# Designing a nanobody against a DUF488 family protein

The target is a DUF488 family protein from a Gammaproteobacteria bacterium: MPIRCTKHVYAPPEADDGCRIIVMRRYPRGVAKWRAHGFLPELAPTLPLVHWYHEQKNAIEAQWHNADPERFGTEIARFWRVYSRRYLSEMRRQRPLIEWLSALERDFGLTLTLLCACHDHRLCHRSLLADLIAESPARRPRR

The starting nanobody, numbered sequentially along its chain: EVQLVESGGGVVQPGGSLRLSCVASRITFGFIDMAWYRQTPGNQRDWLATIDSDGDTNYADSVKGRFTVSRDNAKNTVYLQMNSLRPEDTALYYCRDDFWDYWGQGTLVTVSS

Predicted complex (target, then binder):
Amino acid sequence: MPIRCTKHVYAPPEADDGCRIIVMRRYPRGVAKWRAHGFLPELAPTLPLVHWYHEQKNAIEAQWHNADPERFGTEIARFWRVYSRRYLSEMRRQRPLIEWLSALERDFGLTLTLLCACHDHRLCHRSLLADLIAESPARRPRR
Amino acid sequence: EVQLVESGGGVVQPGGSLRLSCVASRITFGFIDMAWYRQTPGNQRDWLATIDSDGDTNYADSVKGRFTVSRDNAKNTVYLQMNSLRPEDTALYYCRDDFWDYWGQGTLVTVSS
Repeated sequence: MPIRCTKHVYAPPEADDGCRIIVMRRYPRGVAKWRAHGFLPELAPTLPLVHWYHEQKNAIEAQWHNADPERFGTEIARFWRVYSRRYLSEMRRQRPLIEWLSALERDFGLTLTLLCACHDHRLCHRSLLADLIAESPARRPRR
Repeated sequence: EVQLVESGGGVVQPGGSLRLSCVASRITFGFIDMAWYRQTPGNQRDWLATIDSDGDTNYADSVKGRFTVSRDNAKNTVYLQMNSLRPEDTALYYCRDDFWDYWGQGTLVTVSS
């Protein structure tokens, strides 16, 4: 990951997490409000994309995971490419919010920790979001 | 932080060729669309070509068959191969990051006899 951290939302908070931001469509059950500094559901994938993700990933796992591990790896990589393009397309509308998060790190020296419930961070939007925050253009003061 | 740097512009005779490059400082480069535009003084920037993250391309009618856009995701680079250049192709050429709506500073192409 870049300079941003990502964690599972149920993982214990740590002192160096900095600003903890939940990036899930719905606030997670059993997480007290004081456990996070922000809740930004706009940065989670839409329901159609989440549905597509699970449908495709489950099909690939069922067909290849045990039968052909090499093909499984190839199919997961292709799946992740398609998902990543669609998630980034959705995030175009959220550019100002992503730029604002990037400014918190750059201008105020805050560490950001992105939280969601995905078990594998390598197949999770929080990893893509961390990359988008890292590459975001610097905000020009006063434009 | 995103940066776009165009290069490869210059002076060329009608009928000549040039290859422009655009290097992007993007972590997510392999997942975004890139485009080429050009601008003459006093006019809006004109769209020329788009290349998506899979390498699929679209062209404006004015350049179709003469210009070819391509990308090398390993080098974070988009190219514009310009053939059969005409004096009306004289312009400042820009690449554009479709996600951040970010432009480079441009590279000047002059086509004159």

All structures and effects on binding are computed predictions, not measurements.

## Design 1

Problem: What does Gly30→Glu + Phe99→Trp, in the binder's CDR1 and CDR3, do?

Solution: The modelled interaction gets stronger, and this becomes the incumbent. Trp99 keeps phenylalanine's packing against target Leu88, Met91, Arg92, Arg95 and Leu132, and adds a hydrogen bond to the Leu88 backbone, something a phenyl ring cannot offer. Glu30 retains glycine's backbone bond to target Arg81. The indole is a plausible contributor, though neither mutation is isolated.

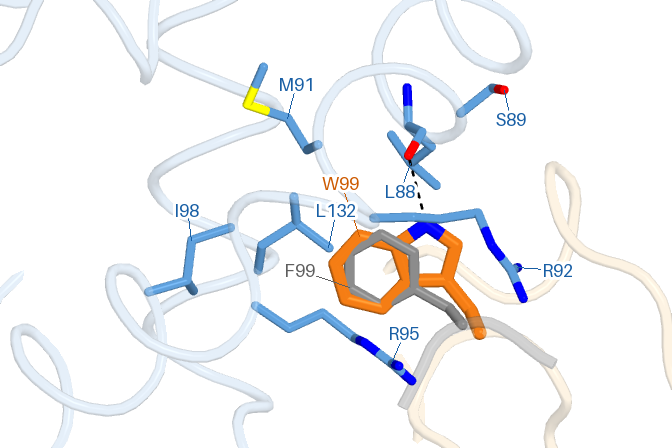
Phe99→Trp near target Leu88, Arg92 and Leu132, with the old side chain gray, the new one orange and target residues blue. These views use one predicted model apiece and draw its polar contacts as dashes; only those that persist from model to model count as bonds in the text.

## Design 2

Problem: How does Phe31→Tyr + Tyr102→Val, in CDR1 and CDR3, compare?

Solution: It weakens the modelled interaction, so design 1 stays. Ring 31 still lies against target Arg81 and Ser84 but trades Leu128 for Arg85. Val102, like tyrosine, contacts target Pro137. Binder Glu1 loses a backbone bond to target Ala134, a possible cost.

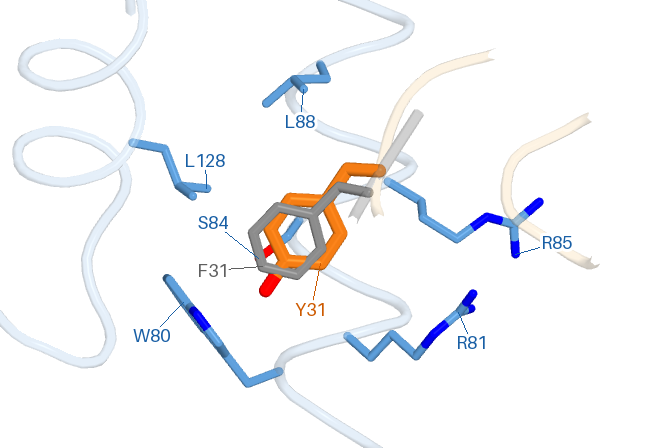
Phe31→Tyr near target Arg81, Ser84, Arg85 and Leu128.

## Design 3

Problem: What follows from Phe31→Leu + Ile32→Val in CDR1?

Solution: The modelled interaction is essentially unchanged, and neither mutation is kept. Leu31 packs against target Ser84 and Leu88 instead of Arg81, Ser84 and Leu128, suggesting that a nonaromatic hydrophobe can serve here. Either residue at 32 only grazes target Leu88.

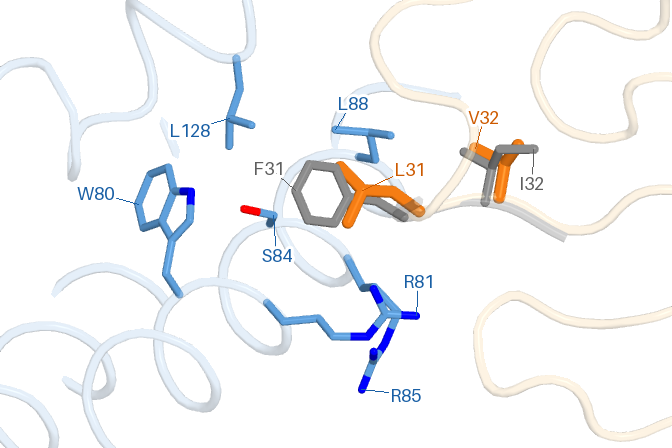
Phe31→Leu + Ile32→Val near target Ser84 and Leu88.

## Design 4

Problem: What about Asp54→Ser + Trp99→Glu + Tyr102→Arg, across CDR2 and CDR3?

Solution: A much weaker modelled interaction leaves the incumbent standing. The binder cannot be placed reliably, so its new contacts are unknown. Serine cannot make Asp54's salt bridges to target Arg81 and Arg85, and glutamate brings charge where tryptophan covered hydrophobic side chains. Either could hurt, as could arginine replacing the ring on target Pro137.

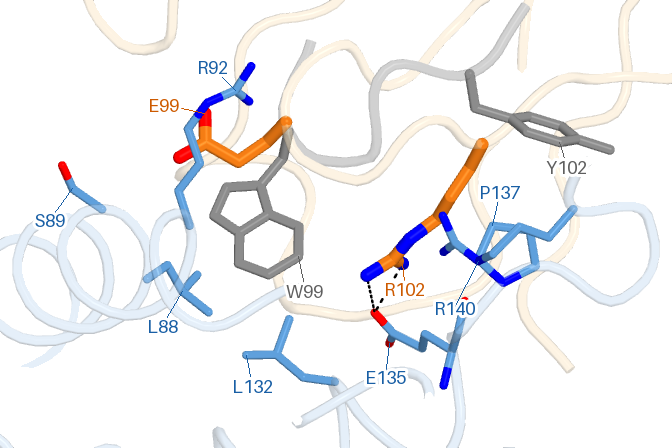
Trp99→Glu + Tyr102→Arg with target Leu88, Arg92, Leu132 and Pro137.

## Design 5

Problem: How does Ile27→His + Trp100→Asp, in CDR1 and CDR3, fare?

Solution: The modelled interaction gets far weaker, with no dependable pose, and both are dropped. Ile27 rested against target Asp131, while Trp100 spanned target Glu99, Leu132 and Glu135 through Pro137, hydrogen bonding to Glu135. A small acid would probably cover less and repel those glutamates.

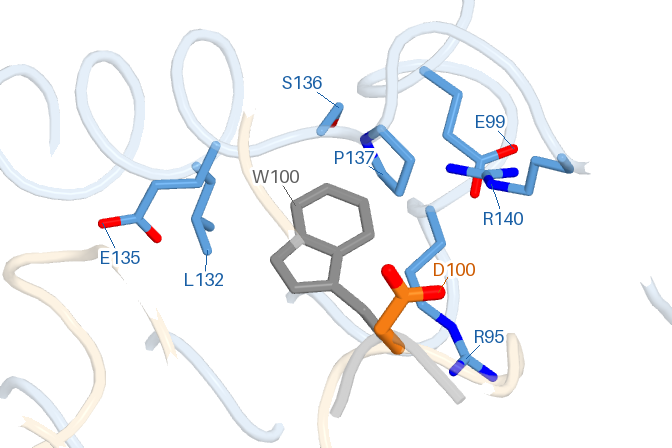
Trp100→Asp with target Glu99, Leu132, Glu135 and Pro137.

## Design 6

Problem: What happens with Glu30→Arg + Trp99→Phe + Asp101→Glu, in CDR1 and CDR3?

Solution: The incumbent holds, as the modelled interaction gets weaker. Arg30 has no lasting contact, perhaps repelled by target Arg81, and Phe99 forfeits the bond to target Leu88. Glu101 gains salt bridges to target Arg92 and Arg95, which apparently do not compensate.

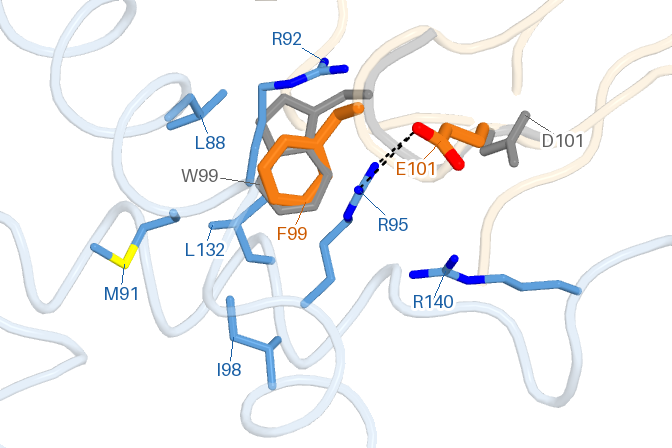
Trp99→Phe + Asp101→Glu near target Leu88, Arg92 and Arg95.

## Design 7

Problem: What is the effect of Thr28→Ile + Asp101→Gln, in CDR1 and CDR3?

Solution: The modelled interaction weakens sharply, and the pair is discarded. Thr28 bonded to target Glu135 through both backbone and hydroxyl. Ile28 packs against target Leu88, Leu132 and Glu135 but makes neither bond, and binder Glu1 and Val2 lose backbone bonds nearby. Residue 101 only brushes target Arg95 before and after, so losing threonine seems the likelier cause.

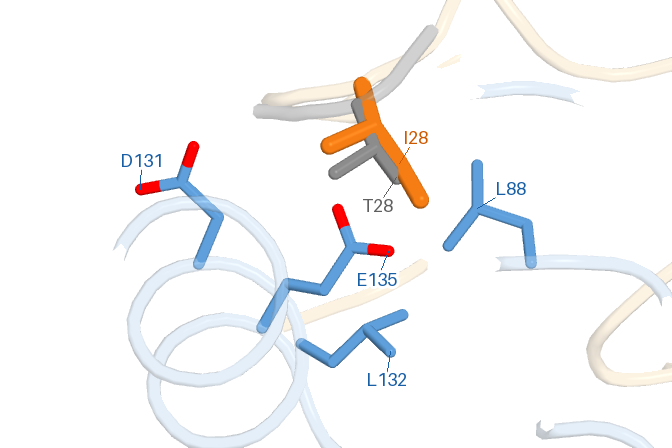
Thr28→Ile near target Leu88, Leu132 and Glu135.

## Design 8

Problem: Where does Phe31→Gly + Asp54→Val, in CDR1 and CDR2, lead?

Solution: To a far weaker modelled interaction, so design 1 remains. Glycine gives up the ring's packing on target Arg81, Ser84 and Leu128, while valine loses the salt bridges to Arg81 and Arg85. Binder Ser53 also loses its backbone bond to target Arg81, leaving this basic patch poorly engaged.

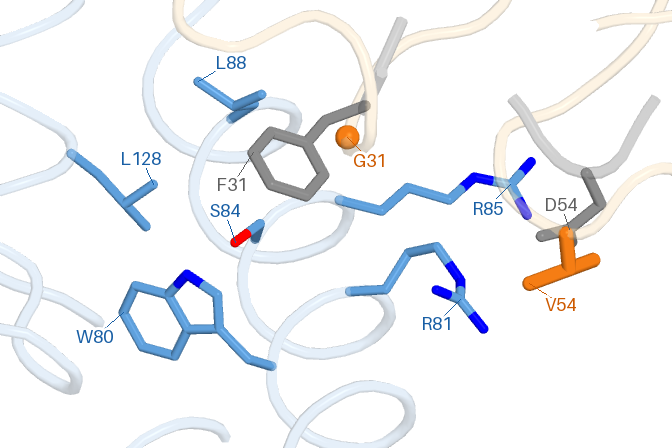
Phe31→Gly + Asp54→Val near target Arg81, Ser84 and Arg85.

## Design 9

Problem: What does Arg26→Met + Phe31→Tyr + Tyr102→Val, in CDR1 and CDR3, do?

Solution: The modelled interaction gets stronger, and all three enter the incumbent. Tyr31 packs as in design 2, Val102 skims target Pro137, and binder Thr28 gains contact with target Leu132. Only Met26 separates this from design 2, so it makes the difference in this background. The contacts do not explain why: methionine still touches target Glu135 but loses arginine's salt bridge.

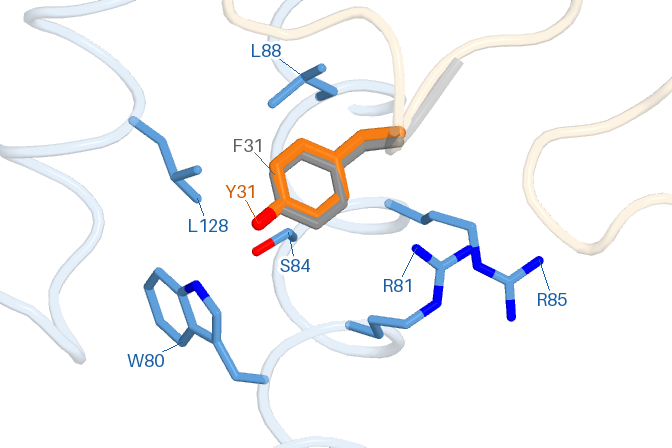
Phe31→Tyr near target Arg81, Ser84 and Arg85.

## Design 10

Problem: How does Tyr31→Lys + Asp101→Arg, in CDR1 and CDR3, compare?

Solution: Design 9 stays, because the modelled interaction gets weaker. In the incumbent, Asp101 forms salt bridges with target Arg92 and Arg95, whereas Arg101 puts like charge beside Arg95. Lys31 leaves target Arg81 and Arg85 for Leu88 and Leu128, and binder Glu30 loses its bonds to target Arg81. Added positive charge probably suits neither arginine pair.

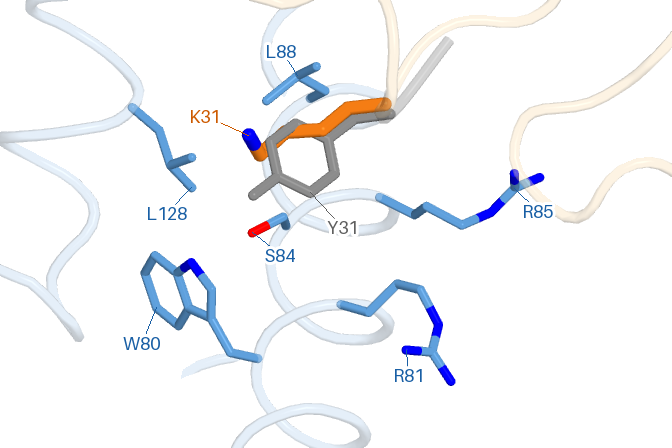
Tyr31→Lys near target Arg81, Arg85, Leu88 and Leu128.

## Design 11

Problem: What follows from Ile27→Leu + Val102→Thr, in CDR1 and CDR3?

Solution: The modelled interaction holds about steady, and the incumbent is retained. Leu27 preserves the packing on target Asp131 and the backbone bond to Glu135. Thr102, like valine, hardly meets target Pro137.

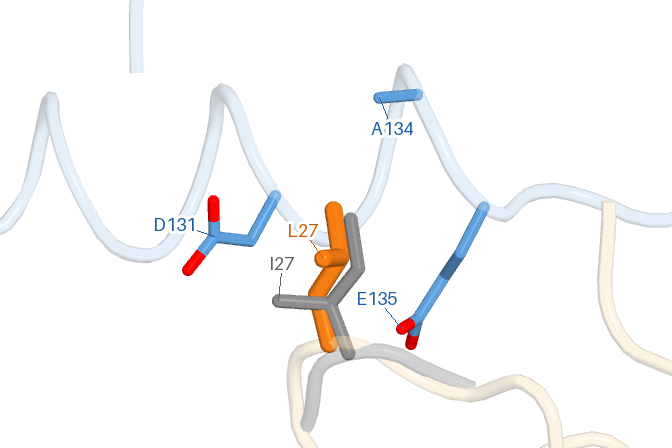
Ile27→Leu near target Asp131 and Glu135.

## Design 12

Problem: What about Ile27→Gly + Tyr31→Asn + Trp100→Tyr, in CDR1 and CDR3?

Solution: The modelled interaction becomes much weaker, and none is kept. No trustworthy pose emerges. All three shrink side chains that packed against the target, including its Asp131, Arg81 and Leu132 respectively, so lost coverage is a reasonable explanation.

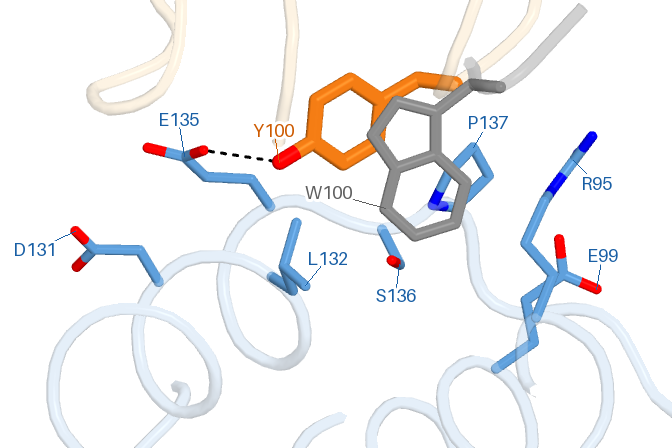
Trp100→Tyr with target Arg95, Glu99, Leu132 and Glu135.

## Design 13

Problem: How does Glu30→Asp + Ser53→Asp, in CDR1 and CDR2, fare?

Solution: The pair weakens the modelled interaction and is set aside. Asp53 gains a salt bridge to target Arg85 but loses serine's backbone bond to Arg81. Asp30, perhaps too short, loses glutamate's salt bridge and backbone bond to that same arginine. Placement seems to matter as much as charge.

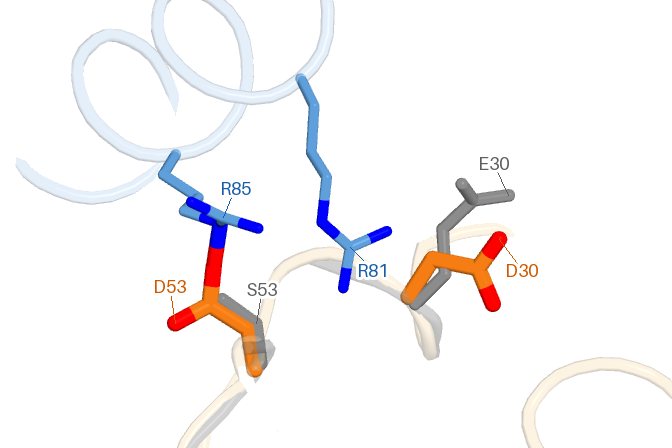
Ser53→Asp + Glu30→Asp near target Arg81 and Arg85.

## Design 14

Problem: What happens with Ser53→Ala + Arg96→Lys, in CDR2 and CDR3?

Solution: A stronger modelled interaction makes this the incumbent. Ala53 keeps the backbone bond to target Arg81 and the packing on Arg85, so the hydroxyl looks dispensable. Binder Arg96 sat near target Arg92, whereas Lys96 makes no persistent contact. Eased repulsion may contribute, though neither mutation is tested alone.

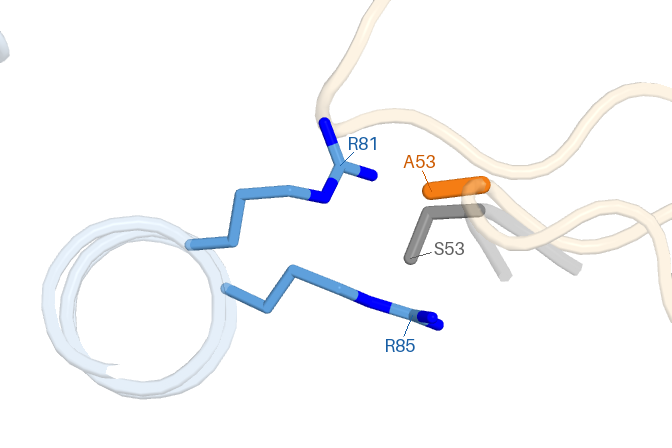
Ser53→Ala near target Arg81 and Arg85.

## Design 15

Problem: What is the effect of Ala53→Val + Asp101→Val, in CDR2 and CDR3?

Solution: The modelled interaction gets weaker, so design 14 stays. Val53 reproduces alanine's contacts, but Val101 loses the salt bridges to target Arg92 and Arg95, the likelier cost. Binder Asp98 picks up target Arg92, apparently without making up the loss.

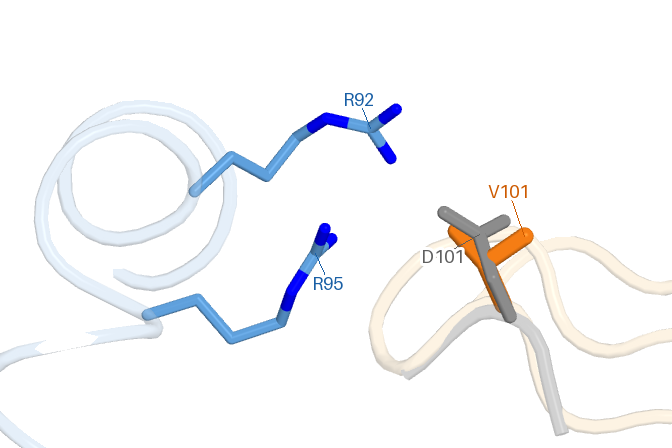
Asp101→Val near target Arg92 and Arg95.

## Design 16

Problem: What does Tyr31→Met + Trp99→Gln, in CDR1 and CDR3, do?

Solution: Both are dropped, with the modelled interaction far weaker. Met31 keeps tyrosine's packing partners and adds target Leu88. Gln99 still bonds to the Leu88 backbone but no longer packs against target Met91, Arg92, Arg95 or Ile98. That hydrogen bond seems insufficient without the broad ring.

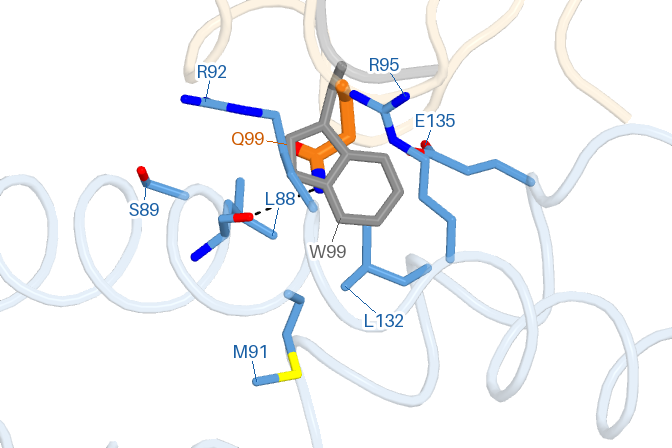
Trp99→Gln near target Leu88, Met91, Arg92 and Arg95.

## The resulting binder

Design 14 is the best overall, with a confidently predicted interface and a modelled interaction far stronger than the starting nanobody's. It carries Arg26→Met + Gly30→Glu + Phe31→Tyr + Ser53→Ala + Arg96→Lys + Phe99→Trp + Tyr102→Val.

Its sequence: EVQLVESGGGVVQPGGSLRLSCVASMITFEYIDMAWYRQTPGNQRDWLATIDADGDTNYADSVKGRFTVSRDNAKNTVYLQMNSLRPEDTALYYCKDDWWDVWGQGTLVTVSS

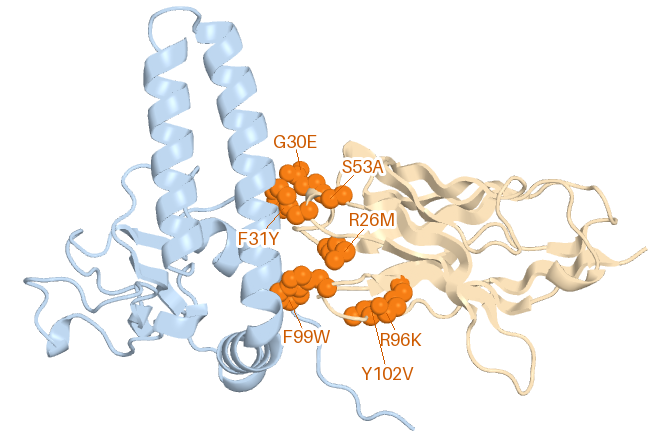
The whole final complex, with the target pale blue, the binder pale orange and side chains that differ from the start as orange spheres.

## What the target wants

Since mutations come in groups, individual preferences are inferred. The predictions favor two large aromatics in CDR3: Trp99 over target Leu88, Met91, Ile98 and Leu132, and Trp100 between target Glu99 and Pro137. In CDR1, they favor Thr28 bonding to target Glu135, isoleucine or leucine at 27, and a bulky uncharged residue at 31. Methionine is preferred to arginine at 26 in the one background compared.

They also favor well-placed acids, with binder Glu30 and Asp54 facing target Arg81 and Arg85, and Asp101 facing target Arg92 and Arg95. Alanine suffices at binder position 53, while 102 appears fairly tolerant.

They argue against shrinking either tryptophan, removing the hydroxyl at 28, neutralizing Asp54 or Asp101, and bringing positive charge toward the target's arginines.